# Reshaping a minibinder's interface with a LuxR family regulator

The target was a LuxR family ATP-dependent transcriptional regulator from Rhodococcus, or possibly one domain of it.

Target sequence: MAALLDGPPIDNGPTVDAWLLAALAHDRLRRDGEAQAAVAHALAVAAPEGIARPFLLAGDRARALLERYGRIDDAHGGFVSMLIGRLGGVSGEAAGPCLLEPLTSRERAVLLLLPTMMSNAEIADELFVSVNTVKVHLKSLYRKLGAANRRKAVVRARELGLLSASASSPAAP

Starting minibinder: NSSSKEINKALLKKAVDILKKFIKARENGEASKEVTKRTVREVEDIFNKNAATVDSGDEEEVEIFRLIRRILRQLKRFAQ

Folding the sequences together gives this model.
Amino acid sequence: MAALLDGPPIDNGPTVDAWLLAALAHDRLRRDGEAQAAVAHALAVAAPEGIARPFLLAGDRARALLERYGRIDDAHGGFVSMLIGRLGGVSGEAAGPCLLEPLTSRERAVLLLLPTMMSNAEIADELFVSVNTVKVHLKSLYRKLGAANRRKAVVRARELGLLSASASSPAAP
Amino acid sequence: NSSSKEINKALLKKAVDILKKFIKARENGEASKEVTKRTVREVEDIFNKNAATVDSGDEEEVEIFRLIRRILRQLKRFAQ
């Protein structure tokens, strides 16, 4: 009891990330029952608090898990449907009010990190891709936003509602 | 390369088993900061000792390993 109430700030994001990892890994290892159970755990933690970021950052892999396992118990159907929609499963999110070409899941993952003052190398490290991969996504993202640089991309994304007003994600130290 | 593929499957299984045990402990209020630090070190050692094989994995393996490293970074922050 006291550890849960008096410890560091309670943040279920890492717990959701960890169950999502377990689901991805078990699915890759063909351990379907364990993958299903892990998805159920991830949703049980995430759905009550609306924790979407771990799924959005995992991209297409998270969408596949949700489609394969997230509807079996029907327990969090609205949350699952919302996540699949934001991951671009049905039609891609229609461009925000002004986008002609929607953002891919990877581009959205990069966009979520742009306000955090991370360098391209730090974004690459956070997303565990090469710096060149980040640059490719940034080029596409800037083109789609009509932005010449990172600062303008963040401004534009906020104007379009693609970044929330409370986009204070965990900051790197 | 089938040898690299088998190594990555073994690494994935080991890392996931360690983290899954830790996640359950954390959800039950049984994961101290010291347990968290040890868990991070154990999983990091797996990836540091096998960095080249991990980096050369297929697209799915690379994405899964990326998620593991993201989890480790978040746990390090929590355990500080």
């Amino acid at each position: 009891m006291a550890a849960l109430l008096d410890g560091p700030p309670i943040d279920n994001g890492p717990t959701v990330d960890a169950w999502l990892l377990a689901a991805l890994a078990h699915d890759r290892l063909r351990r379907d029952g364990e993958a299903q159970a892990a998805v159920a755990h991830a949703l049980a933690v995430a759905a009550p608090e609306g924790i979407a970021r771990p799924f959005l950052l995992a991209g297409d892999r998270a969408r596949a898990l949700l489609e394969r396992y997230g509807r079996i118990d029907d327990a969090h159907g609205g949350f699952v449907s919302m996540l699949i929609g934001r991951l671009g499963g049905v039609s891609g999110e229609a461009a925000g009010p002004c986008l002609l070409e929607p953002l891919t899941s990877r581009e959205r993952a990069v966009l979520l990190l742009l306000p955090t003052m991370m360098s391209n190398a730090e974004i690459a490290d956070e997303l565990f891709v090469s710096v060149n991969t980040v640059k490719v996504h940034l080029k596409s993202l800037y083109r789609k936003l009509g932005a010449a640089n990172r600062r303008k991309a963040v401004v534009r994304a906020r104007e379009l509602g693609l970044l929330s007003a409370s986009a204070s994600s965990p900051a790197a130290p | 390369n089938s040898s690299s593929k088998e190594i990555n499957k073994a690494l994935l299984k080991k890392a996931v088993d360690i983290l899954k045990k830790f996640i359950k402990a954390r959800e039950n209020g049984e994961a101290s900061k010291e347990v968290t630090k040890r868990t991070v070190r154990e999983v990091e050692d797996i990836f540091n000792k096998n960095a080249a094989t991990v980096d050369s994995g297929d697209e799915e393996e690379v994405e899964i390993f990326r998620l593991i490293r993201r989890i480790l970074r978040q746990l390090k922050r929590f355990a500080q």

All structures and effects on binding described here were computed predictions, not measurements.

## Contacts around target R28 and W19

After D58W, the binder was predicted to bind more loosely than the starting design, which remained the template, the best design so far and the basis for the next variant. Binder D58, in a loop, had formed a salt bridge with target R28. Tryptophan removed the charge and added bulk, either of which may have hurt, but the variant could not be placed reliably on the target.

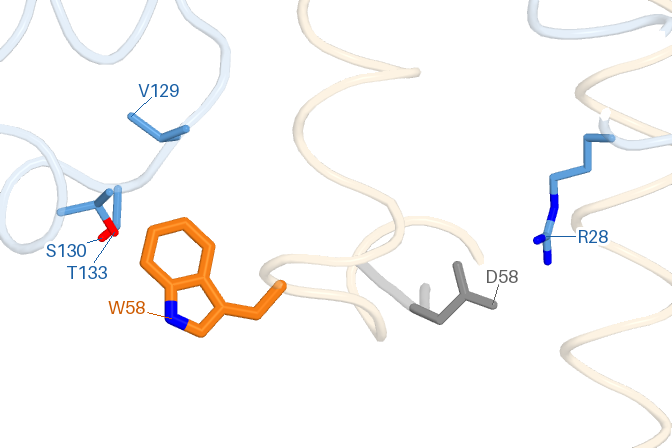
D58W laid onto the template's pose near target R28, V129 and S130, with the old side chain gray, the new one orange and target residues blue. In every panel, a dashed line is a polar contact in that particular model; the text goes by what most predictions agree on, which may be fewer bonds.

For the binder carrying E27L, predicted association was less favorable than for the template. On binder helix 1, E27 had rested against target T15 and W19 and hydrogen-bonded to W19. Leucine cannot make that bond, but with the variant's pose uncertain, the cause stayed open.

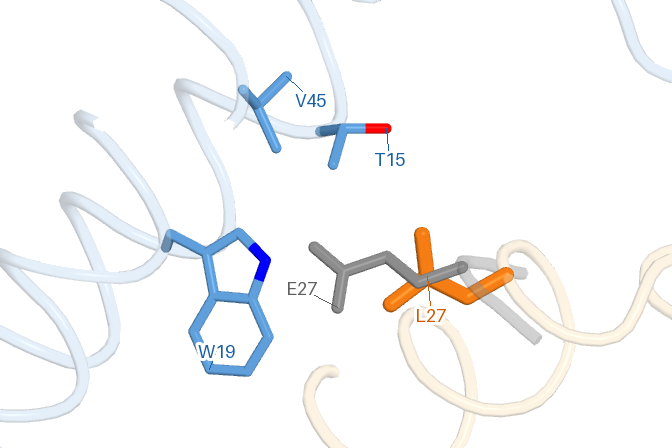
E27L beside target T15, W19 and V45.

Together, K9R and V16L seemed to diminish the modelled affinity. In helix 1, binder K9 had only grazed target L29, while V16 sat against target A22 and A25. A larger leucine might have crowded those alanines, but no dependable pose emerged, and neither mutation was tested alone.

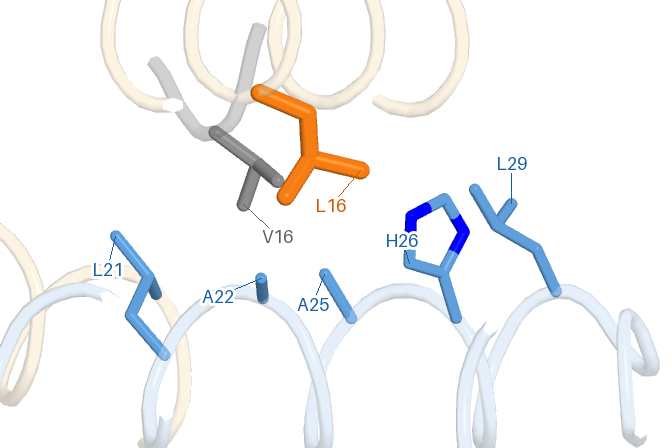
V16L among target L21, A22, A25 and H26.

The computed verdict on K13R with E60R was a probable loss of affinity. Binder K13, on helix 1, had been near the similarly charged target R31, and arginine kept that charge. Binder E60, on helix 3, had formed a salt bridge with target R28 and touched target R61, though it also lay near the acidic target D27. Reversing its charge beside two arginines plausibly hurt, but the unresolved pose and paired mutations prevented a firm explanation.

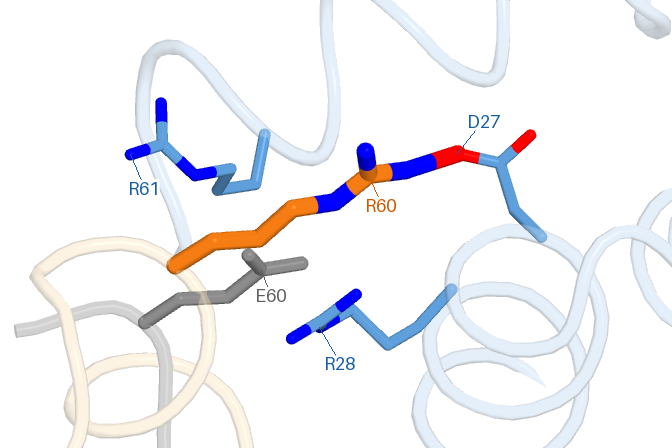
E60R near target D27, R28 and R61.

## Along helix 3 and the interface edges

Next came E61M, and predicted affinity worsened. Binder E61, on helix 3, had lain against target R28 in a salt bridge. The methionine variant gave no trustworthy complex, so the contacts could not show whether charge, shape or something else mattered.

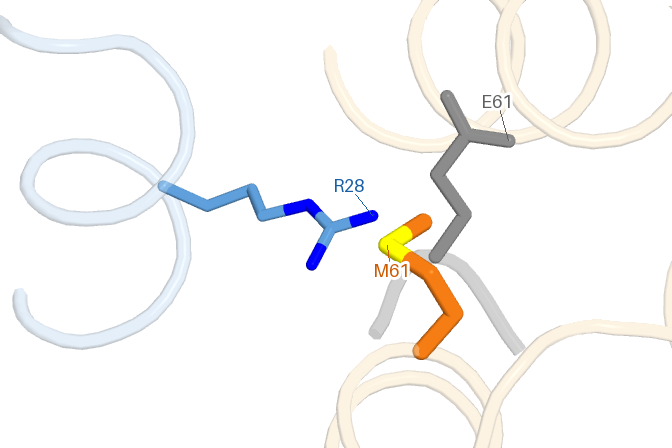
E61M beside target R28.

After F78Y, the binder was expected to bind about as before, and the template was kept. Near the end of helix 3, binder F78 had touched target P8, whereas the more polar tyrosine found no consistent partner. That contact apparently contributed little.

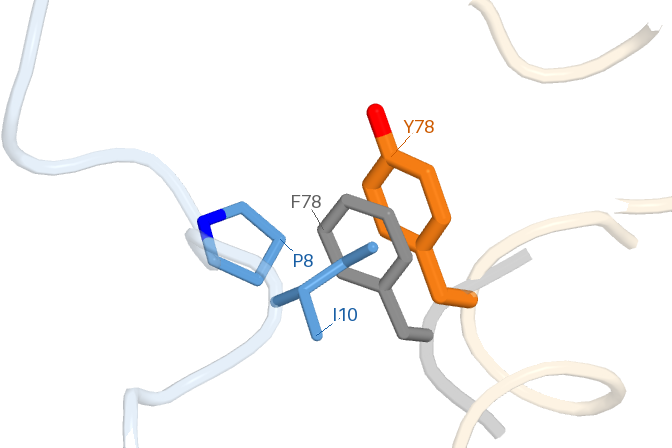
F78Y near target P8 and I10.

For the binder carrying R26F and R66L, modelled association was disfavored relative to the template. Binder R26, on helix 1, had hydrogen-bonded to target T15. Binder R66, on helix 3, had leaned on target L127 near the positive target R106. Any relief of that repulsion was apparently outweighed, but without a reliable pose or single mutations, neither hydrophobic replacement could be blamed.

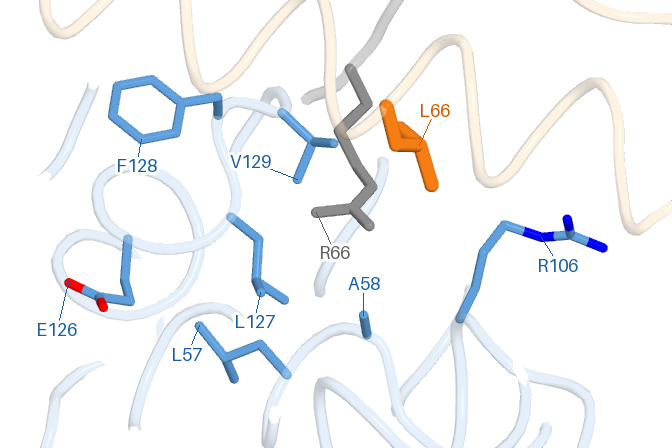
R66L near target R106, E126, L127 and F128.

E61A appeared to reduce predicted affinity. Alanine cut away most of the binder side chain that had paired with target R28, and the binder's placement again became uncertain. Both a long and a short nonpolar residue had now fared worse here on this template, for reasons the contacts did not settle.

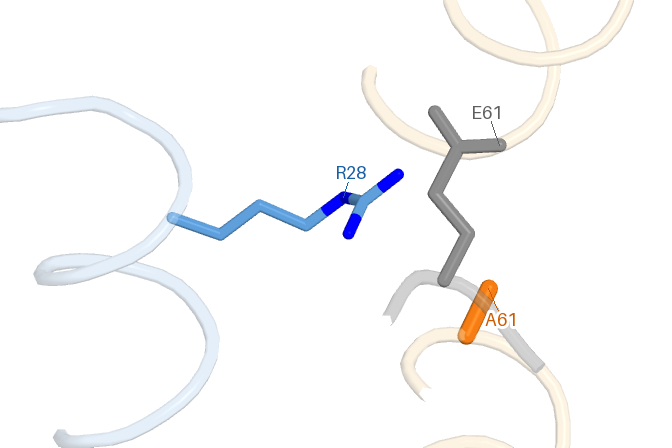
E61A beside target R28.

## Helix 1 against target T15 to R31

For K20E with E27M, the prediction was a large gain in affinity, and this variant became the template. Binder K20 had touched target W19 and A22 and hydrogen-bonded to target H26. E20 kept a hydrogen bond to H26 and lay against both H26 and W19. Binder M27 retained the packing on target T15 and W19 without glutamate's hydrogen bond.

The pose also shifted. Binder D17 gained a salt bridge with target R31, binder K13 met that same arginine, and binder V16 reached target H26, while binder R73 lost a hydrogen bond to the backbone of target D125. Glutamate may have suited the neighborhood of H26 and R31 better than lysine, and flexible methionine often fits well against an aromatic ring, but the credit belonged to the pair.

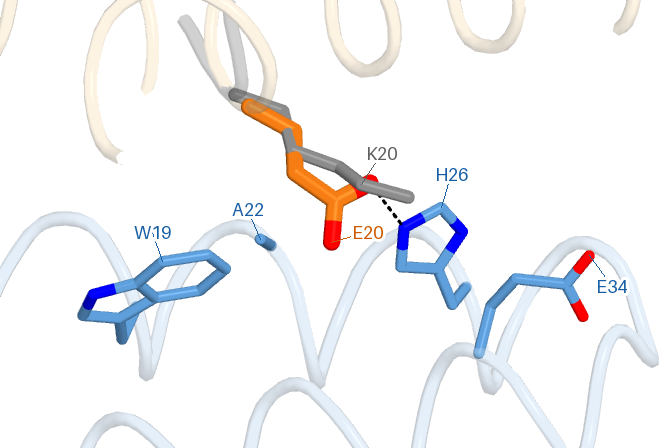
K20E among target W19, A22, H26 and E34.

With L12I, computed affinity worsened against this new template. Binder L12 had spanned target A25, R28 and L29, but isoleucine reached only A25. The binder shifted, making some contacts elsewhere but separating its V16 from target H26. Isoleucine branches closer to the backbone, so the loss probably reflected shape more than hydrophobicity.

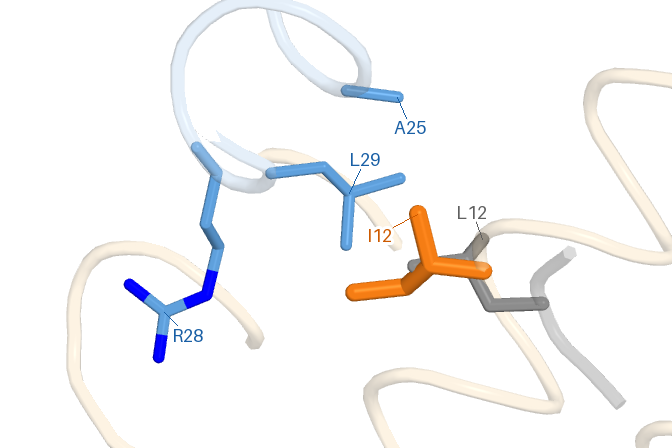
L12I beside target A25, R28 and L29.

After I23S, the binder was predicted to bind far more loosely. Binder I23 had covered target A18 and W19, whereas the small, polar serine touched only W19. In the shifted pose, binder R26 gained hydrogen bonds, but helix 1 contacts to target L29 and H26 were lost, as was the salt bridge to target R31. Hydrophobic bulk here likely helped seat the whole helix.

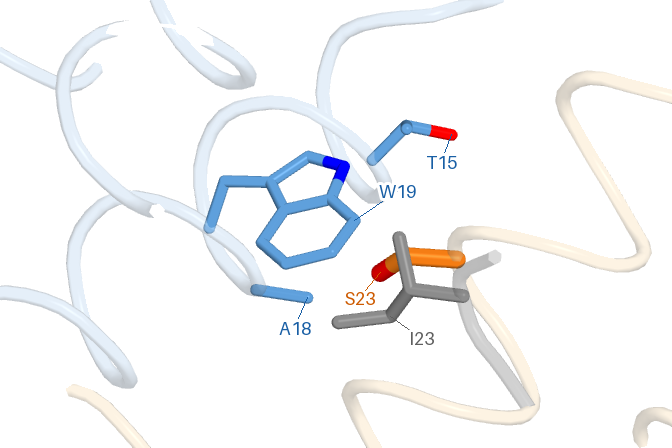
I23S near target T15, A18 and W19.

For the binder carrying K13D and I23V, predicted association was weaker than the template's. Binder D13 still touched target L29 and replaced lysine's like-charge encounter with target R31 by a salt bridge. However, binder D17 lost its own bridge to R31, so one pairing merely replaced another. Binder V23 still met target A18 and W19, perhaps less fully with one carbon fewer, though the two mutations' effects could not be separated.

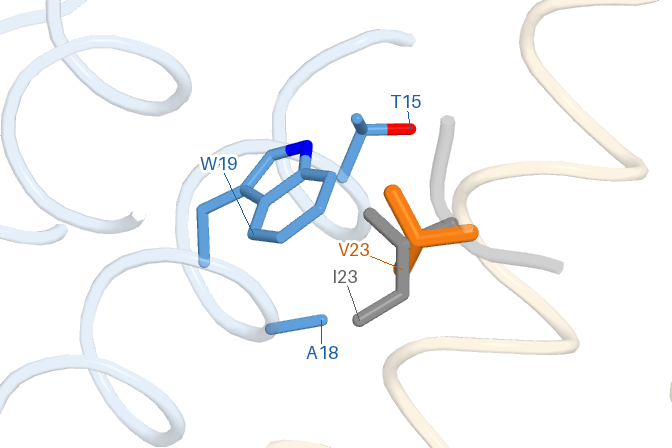
I23V near target T15, A18 and W19.

## The target-facing side of helix 3

R70G seemed to enhance the modelled affinity greatly and was carried into the template. Binder R70 had formed a salt bridge with target E126 and rested on target F128, which glycine scarcely brushed. As the pose changed, binder L19 met target A22, binder I64 met target A25, and binder Q74 met target F128. Binder D58 lost its bridge to target R28, and binder I68 left target L21. Removing the long side chain may have let both helices settle into a better fit, even though glycine usually destabilizes a helix.

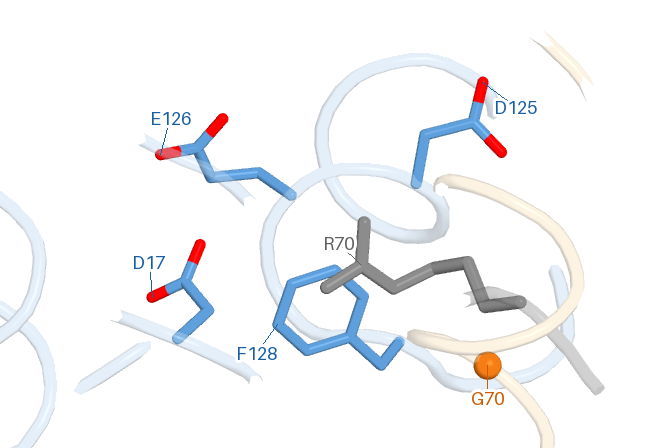
R70G near target D17, D125, E126 and F128.

The computed reading of E61Q was a probable gain in affinity, and it too joined the template. Binder E61 had still been paired with target R28, whereas the neutral glutamine had no lasting target contact. The binder moved, bringing its E63 and L67 onto target R28 and L67 onto target L24, while its E60 left R28 and its I64 left target L24 and A25. The benefit may have come from this rearrangement. Methionine and alanine had been tried on an earlier template, so their different outcomes could reflect either side chain or context.

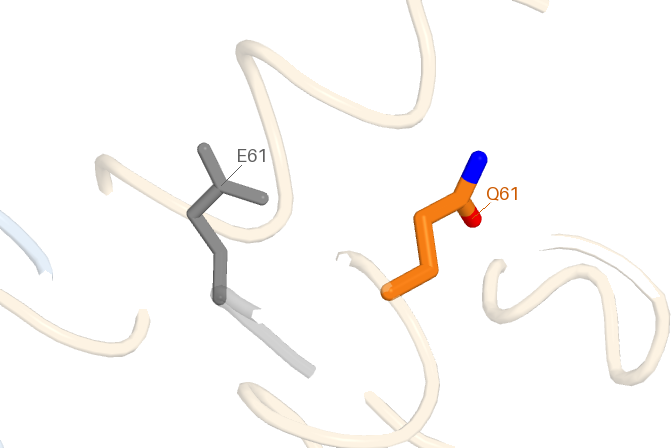
E61Q, with the old binder laid onto the new pose and no target residue near enough to draw.

With I71V, predicted affinity was about maintained, and the template stayed unchanged. Both binder side chains touched target L21, although binder L67 lost contact with target L24 in the variant. This position apparently tolerated a slightly smaller hydrophobic residue.

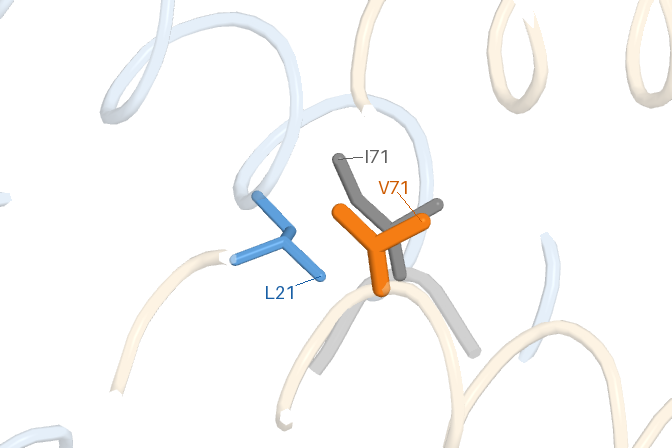
I71V beside target L21.

## The interface as a whole

The best design carried K20E, E27M, E61Q and R70G. It was predicted to bind far better than the starting design, with a confidently modelled interface.

Final sequence: NSSSKEINKALLKKAVDILEKFIKARMNGEASKEVTKRTVREVEDIFNKNAATVDSGDEEQVEIFRLIRGILRQLKRFAQ

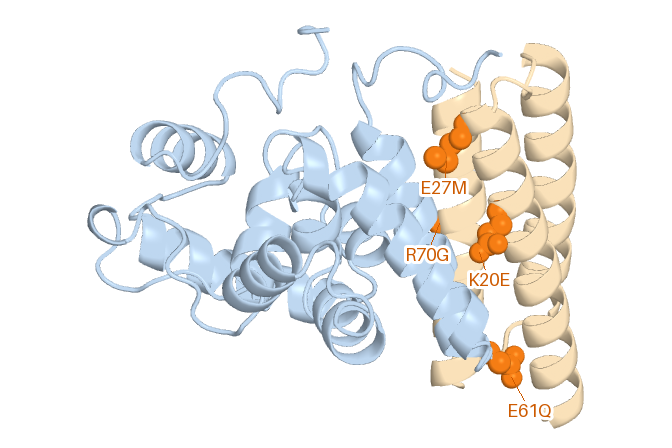
The final complex, with the target pale blue, the binder pale orange and side chains that differ from the start as orange spheres.

On binder helix 1, the predictions favored a hydrophobic strip of L12, V16, L19, I23 and M27, running along the target from L29 to T15. Leucine was preferred over isoleucine at 12, and isoleucine strongly over serine at 23. Beside this strip, acidic binder residues D17 and E20 engaged target R31 and H26, although the evidence for E20 and M27 came only as a pair.

On binder helix 3, the favored design had glycine at 70 and neutral glutamine at 61, with hydrophobic I64, L67 and I71 covering target R28, L24 and L21. Salt bridges, not individually tested, joined binder E63 to target R61, and binder R69, R73 and R77 to the target's acidic D125, E126 and D17.

The predictions argued against a long arginine at binder position 70, a small polar residue at 23 and, at least on the starting template, tryptophan at 58, leucine at 27 or nonpolar replacements at 61. Overall, they appeared to favor a good fit of both helices over preserving every salt bridge.